# Nanobody contacts on a Psychroserpens DUF3471 domain

A binding site built largely from β-strands poses a mixed chemical problem. On the DUF3471 domain-containing protein from Psychroserpens, leucines, valines and a phenylalanine lie among glutamines, charged residues and backbone groups. A binder has to cover nonpolar surface while leaving the polar groups with hydrogen-bond partners or access to water.

All structures and effects on binding described here come from a predictive model, not from laboratory measurement.

Target sequence: MDKTPPAEREELTLDADVLNTYMGTYEIQPGFNLAISVRDNKLYGVATGQGEVELFAAEKDKFFLKVVAAEINFTRNAEGSVESLTLFQGGQEMLGKKID

Starting nanobody: QVQLVESGGGLVQAGGSLRLSCTASGYLEDFEITAWYRQAPGKERELVAAISRDGNIDYADSVKGRFTISRDNTKNTVSLQMDSLKPEDTAVYYCNAADNPFGGPGTPNFWGQGTQVTVSS

In silico complex, binder last:
């Protein structure tokens, strides 16, 4: 499997309760974090030293960016709480563990 | 090293228009993303509009239908036409050229110094 589908995707609207479960700071590597926040029932991400961008839900726990081909998948523990995310961009997978 | 210089900011009454321009010392088309962000006091820089190398465009919901991003590769500029301005649009507007919005260490990501836009009621 070497191909991501074209950017013909529907976005999903998720309840505020579900969006709130993603909030937090995720460490991808020392000194480089991805902070996830919720505002006006929308999800946003900002990496260390970068600008804030909106994240769009493709499905529960799976988000994408519209301006470039990038995806974020959240992973939950056995209790249903989000424990990490994986950033898919540029043919790479980068794990970020929640640190707060 | 790429330098980005914004211009076109100023004071305008609500309902008015402004056109921001950003000129780069390097080639903007060498970057995956060219974008305008804005930052009001006490807030994060938020995306306003972005255009990718391939011409894909994204706008913040709050500006859709009012703002238009464009890129002129012959003049090496990116512009933001802002119509129907509201007081909520008051911010410092920054030009950005980057290879991705979540770039890690070593990924090109350049910012201008910003231009103030103030919309009076």
């Amino acid at each position: 499997m070497d191909k991501t589908p074209p950017a013909e995707r529907e976005e999903l609207t998720l309840d505020a309760d579900v969006l709130n479960t993603y909030m937090g700071t995720y460490e991808i590597q020392p000194g480089f974090n991805l902070a996830i926040s919720v505002r006006d029932n929308k999800l946003y991400g900002v990496a260390t030293g970068q600008g804030e961008v909106e994240l769009f839900a493709a499905e529960k726990d799976k988000f994408f960016l519209k301006v470039v081909a990038a995806e974020i998948n959240f992973t939950r523990n056995a209790e249903g709480s989000v424990e990490s995310l994986t950033l898919f961009q540029g043919g790479q997978e980068m794990l970020g563990k929640k640190i707060d | 090293q790429v330098q980005l210089v914004e211009s076109g900011g100023g004071l305008v009454q609500a309902g008015g228009s402004l056109r921001l321009s950003c000129t780069a010392s390097g080639y903007l088309e060498d970057f995956e993303i060219t974008a305008w962000y804005r930052q009001a006091p006490g807030k994060e820089r938020e995306l306003v509009a972005a255009i990718s190398r391939d011409g894909n465009i994204d706008y913040a919901d709050s500006v859709k239908g009012r703002f238009t991003i464009s890129r002129d590769n012959t003049k090496n500029t990116v512009s933001l036409q802002m119509d129907s301005l509201k007081p909520e649009d008051t911010a410092v507007y920054y030009c950005n050229a980057a290879d991705n919005p979540f770039g890690g260490p070593g990924t090109p990501n350049f910012w201008g110094q910003g231009t103030q836009v103030t919309v009076s009621s």

In the starting complex, the binder's CDR3 places F102 in a pocket lined by target residues including L34, V53, L55 and L65. The binder's I33, in CDR1, rests against target V67 and V68, and its framework residue D61 forms a salt bridge with target K42. Each design below makes one swap in the working design, the best one so far, and is compared with it.

## The CDR3 loop

The binder swap G103N is predicted to be damaging. The glycine only grazes target F32 and Q50, and with asparagine the model finds no reliable binding arrangement. The loop may lack room for a polar side chain of this size.

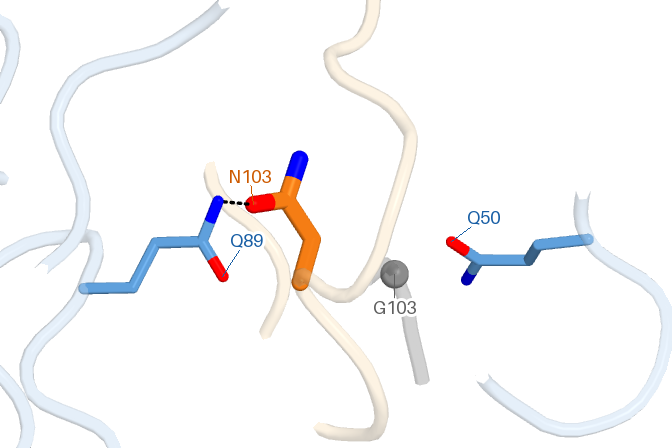
G103N near target Q50 and Q89, with the old residue in gray, the new one in orange and target residues in blue. Only one of the repeated predictions is pictured each time, with dashes for its possible hydrogen bonds; the text counts only contacts that most of the models share.

P105G, two residues along, scores below the working design. Proline lies against target Q29 and F32, whereas the glycine design cannot be placed with confidence. Removing the ring probably costs both contact surface and backbone rigidity.

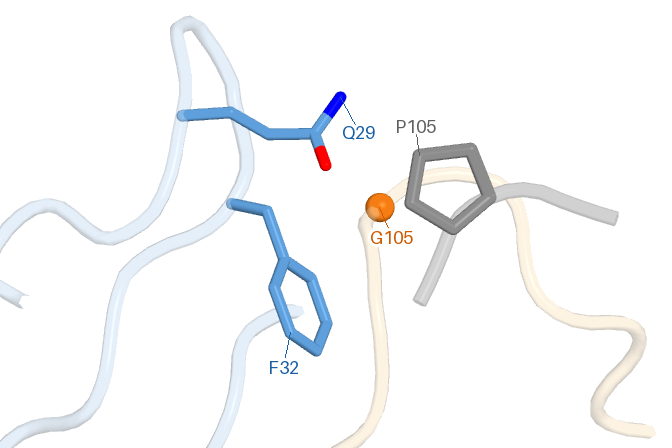
P105G beside target Q29 and F32.

For N109D, late in CDR3, the predicted effect is negative. Asparagine contacts target Q50, but the aspartate design gives no dependable complex. The two side chains have nearly the same shape, so the added charge or the lost hydrogen-bond donor is a likely cause.

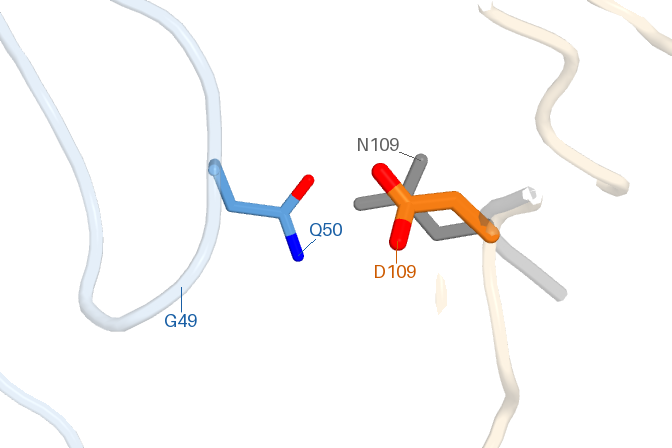
N109D laid onto the earlier design's pose, with target G49 and Q50.

A98G, at the base of CDR3, is predicted to be advantageous and enters the working design. Neither residue keeps a steady contact with the target, and the binder's P105 loses its contact with target Q29. The contacts do not explain the gain, though glycine might let the loop settle with less strain.

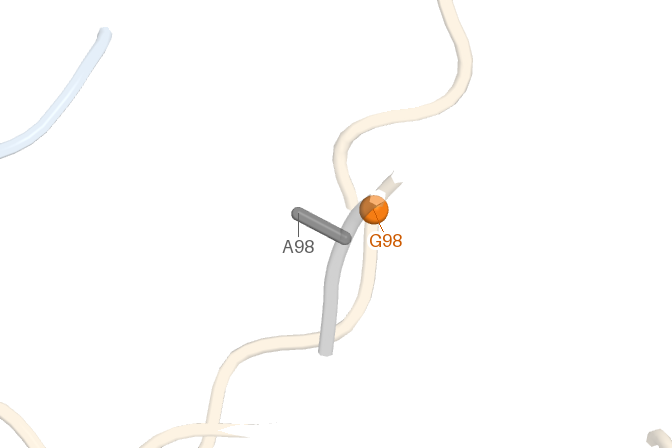
A98G, with no target residue close enough to draw.

G103K scores below this new working design. The binder's G103 now makes a backbone hydrogen bond to target Q50, and lysine leaves the binding mode uncertain. As with asparagine, a larger polar side chain may be hard to accommodate.

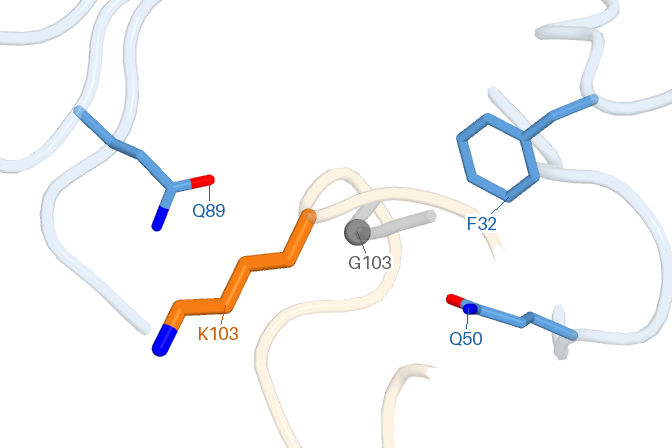
G103K with target F32, Q50 and Q89.

## CDR2 and the nonpolar pocket

D58S, in CDR2, is predicted to be tolerated, scoring about level with the working design, and is not kept. Aspartate sits against target K66 and V67, while serine only brushes K66. Target V67 trades a contact with binder A50 for one with binder L47, and the like charges of binder K64 and target K66 move apart. These changes may roughly cancel.

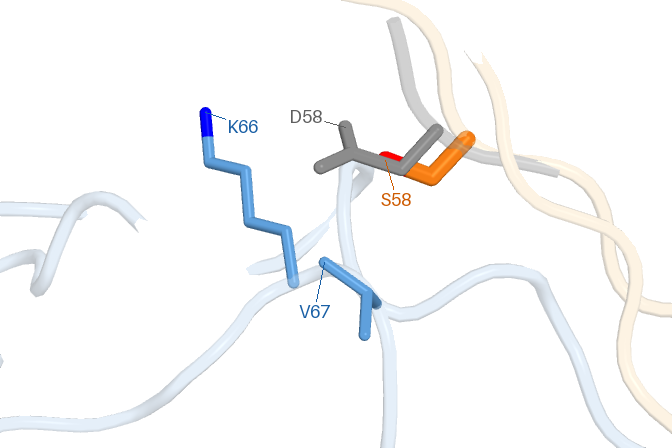
D58S next to target K66 and V67.

The CDR3 swap F102Y has a negative predicted effect. Phenylalanine nestles among target L34, G45, V53, L55, L65, I72 and L87, and no convincing complex emerges with tyrosine. Its extra hydroxyl would presumably have to shed water in surroundings that offer little hydrogen bonding in return.

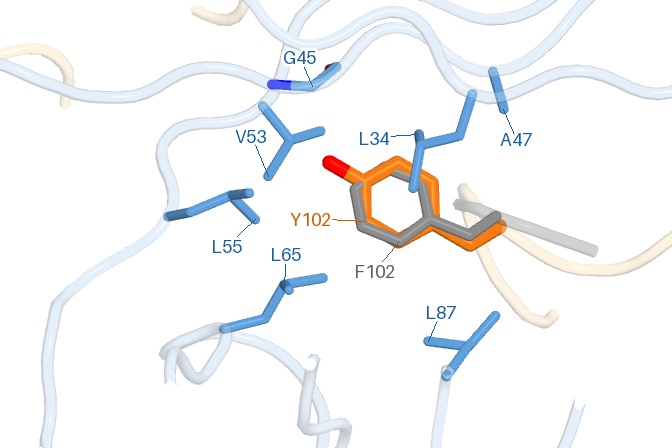
F102Y among target L34, G45, A47, V53, L55, L65 and L87.

With D58N, the design scores far above the working design and replaces it. Asparagine keeps the contacts with target K66 and V67 and adds a hydrogen bond to the K66 backbone. An amide can donate to a backbone carbonyl, which a charged aspartate cannot, and this may account for much of the gain.

The interface also shifts elsewhere. Binder P101 gains contact with target V67 and a backbone hydrogen bond to target Q89, while binder N100 gives up its bond to Q89 and meets target Q50. Binder A50 leaves target V67 and binder K64 moves away from target K66, but both changes also accompany serine, so they seem insufficient as an explanation.

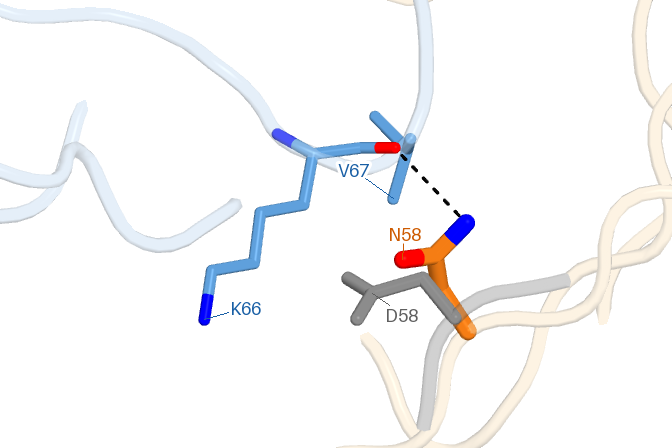
D58N next to target K66 and V67.

## The tip of CDR3

P105A is predicted to be severely damaging. In the working design, which now carries A98G and D58N, proline again lies against both Q29 and F32 of the target. Alanine hardly reaches F32. Binder N100 rearranges its contacts, binder N58 loses its hydrogen bond to target K66, and the salt bridge from binder E46 to target R39 breaks. Such distant losses suggest that proline helps seat the whole nanobody.

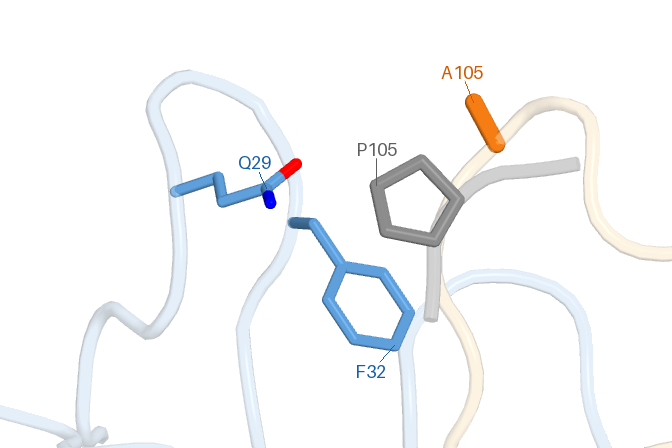
P105A beside target Q29 and F32.

P105W scores far below the working design. Proline's fit against target Q29 and F32 gives way to a complex that cannot be reliably modelled. A large aromatic surface apparently does not substitute for a compact ring that constrains the backbone.

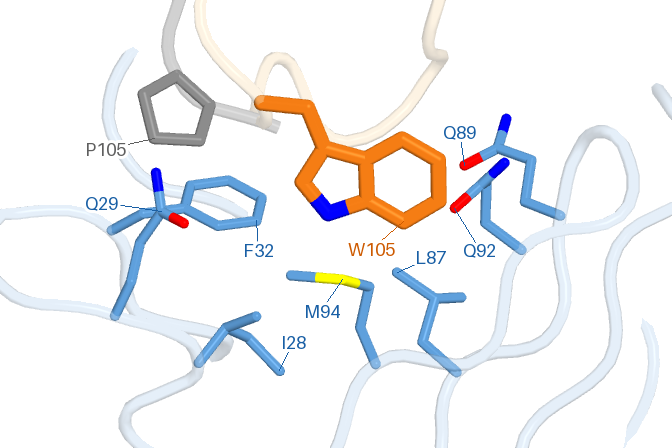
P105W with target residues including Q29, F32, Q89 and M94.

The predicted effect of G103A is positive, and the swap joins the working design. By this stage the glycine backbone hydrogen-bonds to target Q89, and alanine preserves that bond. The only added contact is elsewhere, between binder E32 and target K3. A methyl group may steady the loop while fitting where asparagine and lysine do not, although those swaps are made in earlier backgrounds.

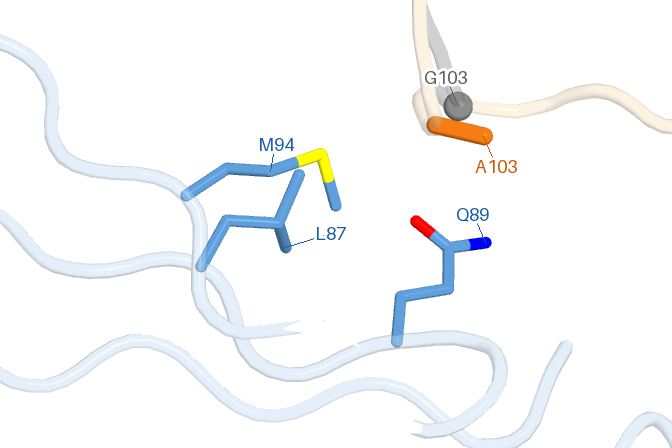
G103A near target L87, Q89 and M94.

At the neighbouring position, G104R has a strongly negative predicted effect. Glycine just skims target F32, whereas arginine leans on target M94. Binder F102 gains target L87 but loses V46, and binder E32 leaves target K3. Arginine may distort the loop at a cost that outweighs both its new contact and the separation of like charges on binder E46 and target E52.

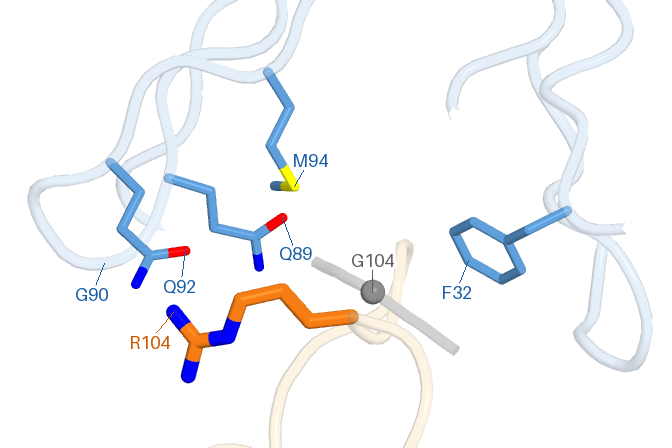
G104R with target F32, Q89, G90, Q92 and M94.

F102Q is predicted to be highly damaging. Phenylalanine here contacts target L34, G45, V46, A47, V53, L55 and L65, and its backbone bonds to target Q50. The glutamine design has no trustworthy placement. Together with the tyrosine result, this suggests that the pocket disfavors polar groups.

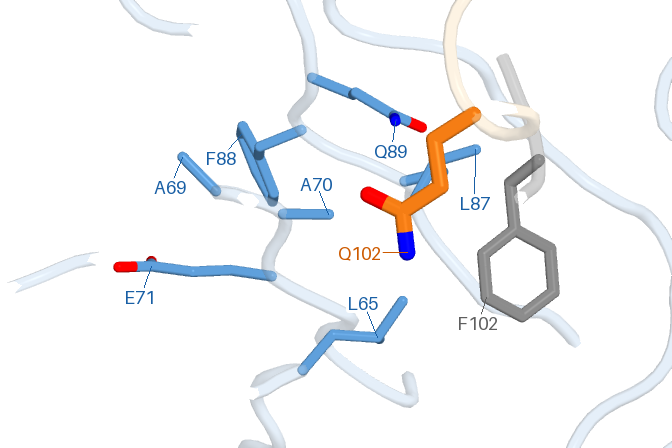
F102Q laid onto the earlier design's pose, with target residues including L65, L87 and Q89.

P105W, now made alongside G103A, scores far below the working design. Proline still rests on target Q29 and F32, and tryptophan again leaves the complex unresolved. Alanine at 103 does not appear to make the loop more accommodating here.

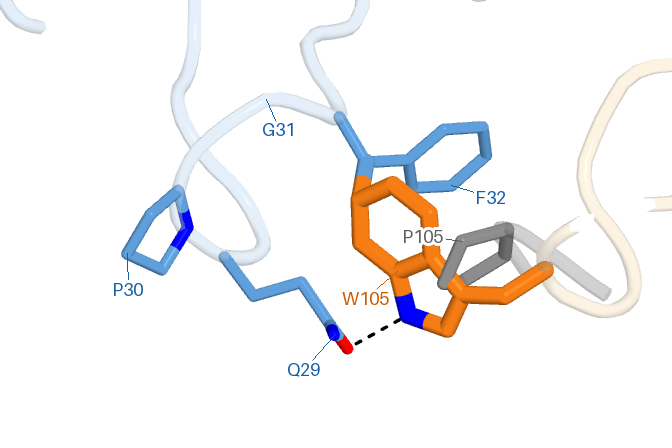
P105W beside target Q29, P30, G31 and F32.

## Contacts flanking the pocket

In CDR2, the predicted effect of N58Q is strongly negative. Glutamine retains contact with target V67 but loses both the packing and the backbone hydrogen bond at target K66. Binder E32 also parts from target K3. Both side chains end in an amide, so the extra methylene probably puts that group out of position.

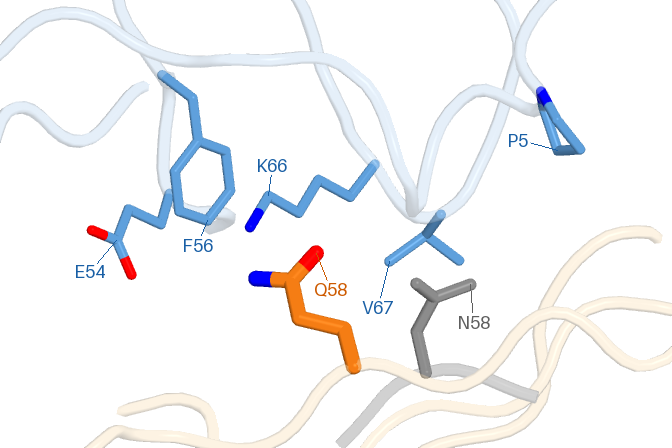
N58Q with target P5, E54, F56, K66 and V67.

P105T, in CDR3, is predicted to be very damaging. Proline covers target Q29 and F32, while threonine makes only glancing contact with Q29. New contacts appear elsewhere, including binder F102 with target I72, but binder E32 and E44 leave target K3 and E52, respectively. Binder N58 also loses its bond to target K66, as it does with P105A, which again suggests that proline influences the overall orientation.

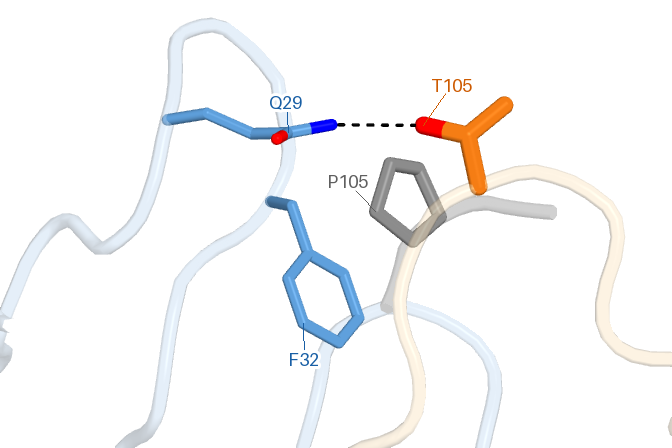
P105T beside target Q29 and F32.

## The whole interface

The best design combines D58N, A98G and G103A. It scores far above the starting nanobody, and its interface is predicted with confidence.

Final sequence: QVQLVESGGGLVQAGGSLRLSCTASGYLEDFEITAWYRQAPGKERELVAAISRDGNINYADSVKGRFTISRDNTKNTVSLQMDSLKPEDTAVYYCNAGDNPFAGPGTPNFWGQGTQVTVSS

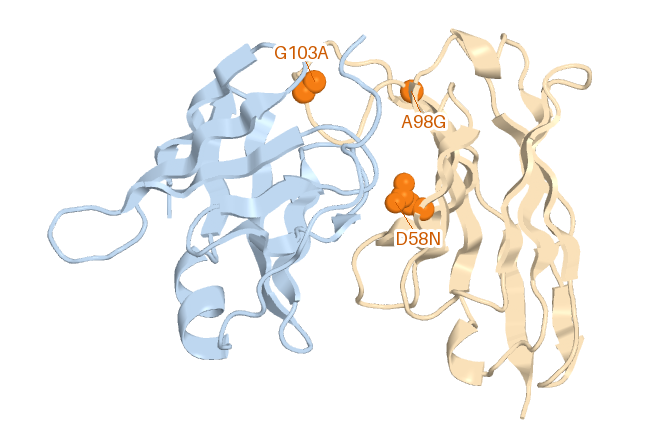
The final complex, with the target in pale blue, the binder in pale orange and the swaps D58N, A98G and G103A as orange spheres.

The predictions favor a binder with phenylalanine at 102 in the nonpolar pocket, proline at 105 against target Q29 and F32, and asparagine at 58, whose short amide reaches the backbone of target K66. They also prefer small residues nearby in CDR3: glycine at 98 and 104, and alanine at 103. At 109, neutral asparagine bonds to the backbone of target G49.

Other modelled contacts support these, though no swap tests them. Binder I33 and P101 cover target V67 and V68, binder R45 and L47 pair backbone to backbone with target E52, and binder E46 and D61 form salt bridges with target R39 and K42, respectively.

In the binder, the predictions argue against polar groups at 102, replacing proline at 105, larger polar side chains at 103, arginine at 104, a longer amide at 58 and a negative charge at 109.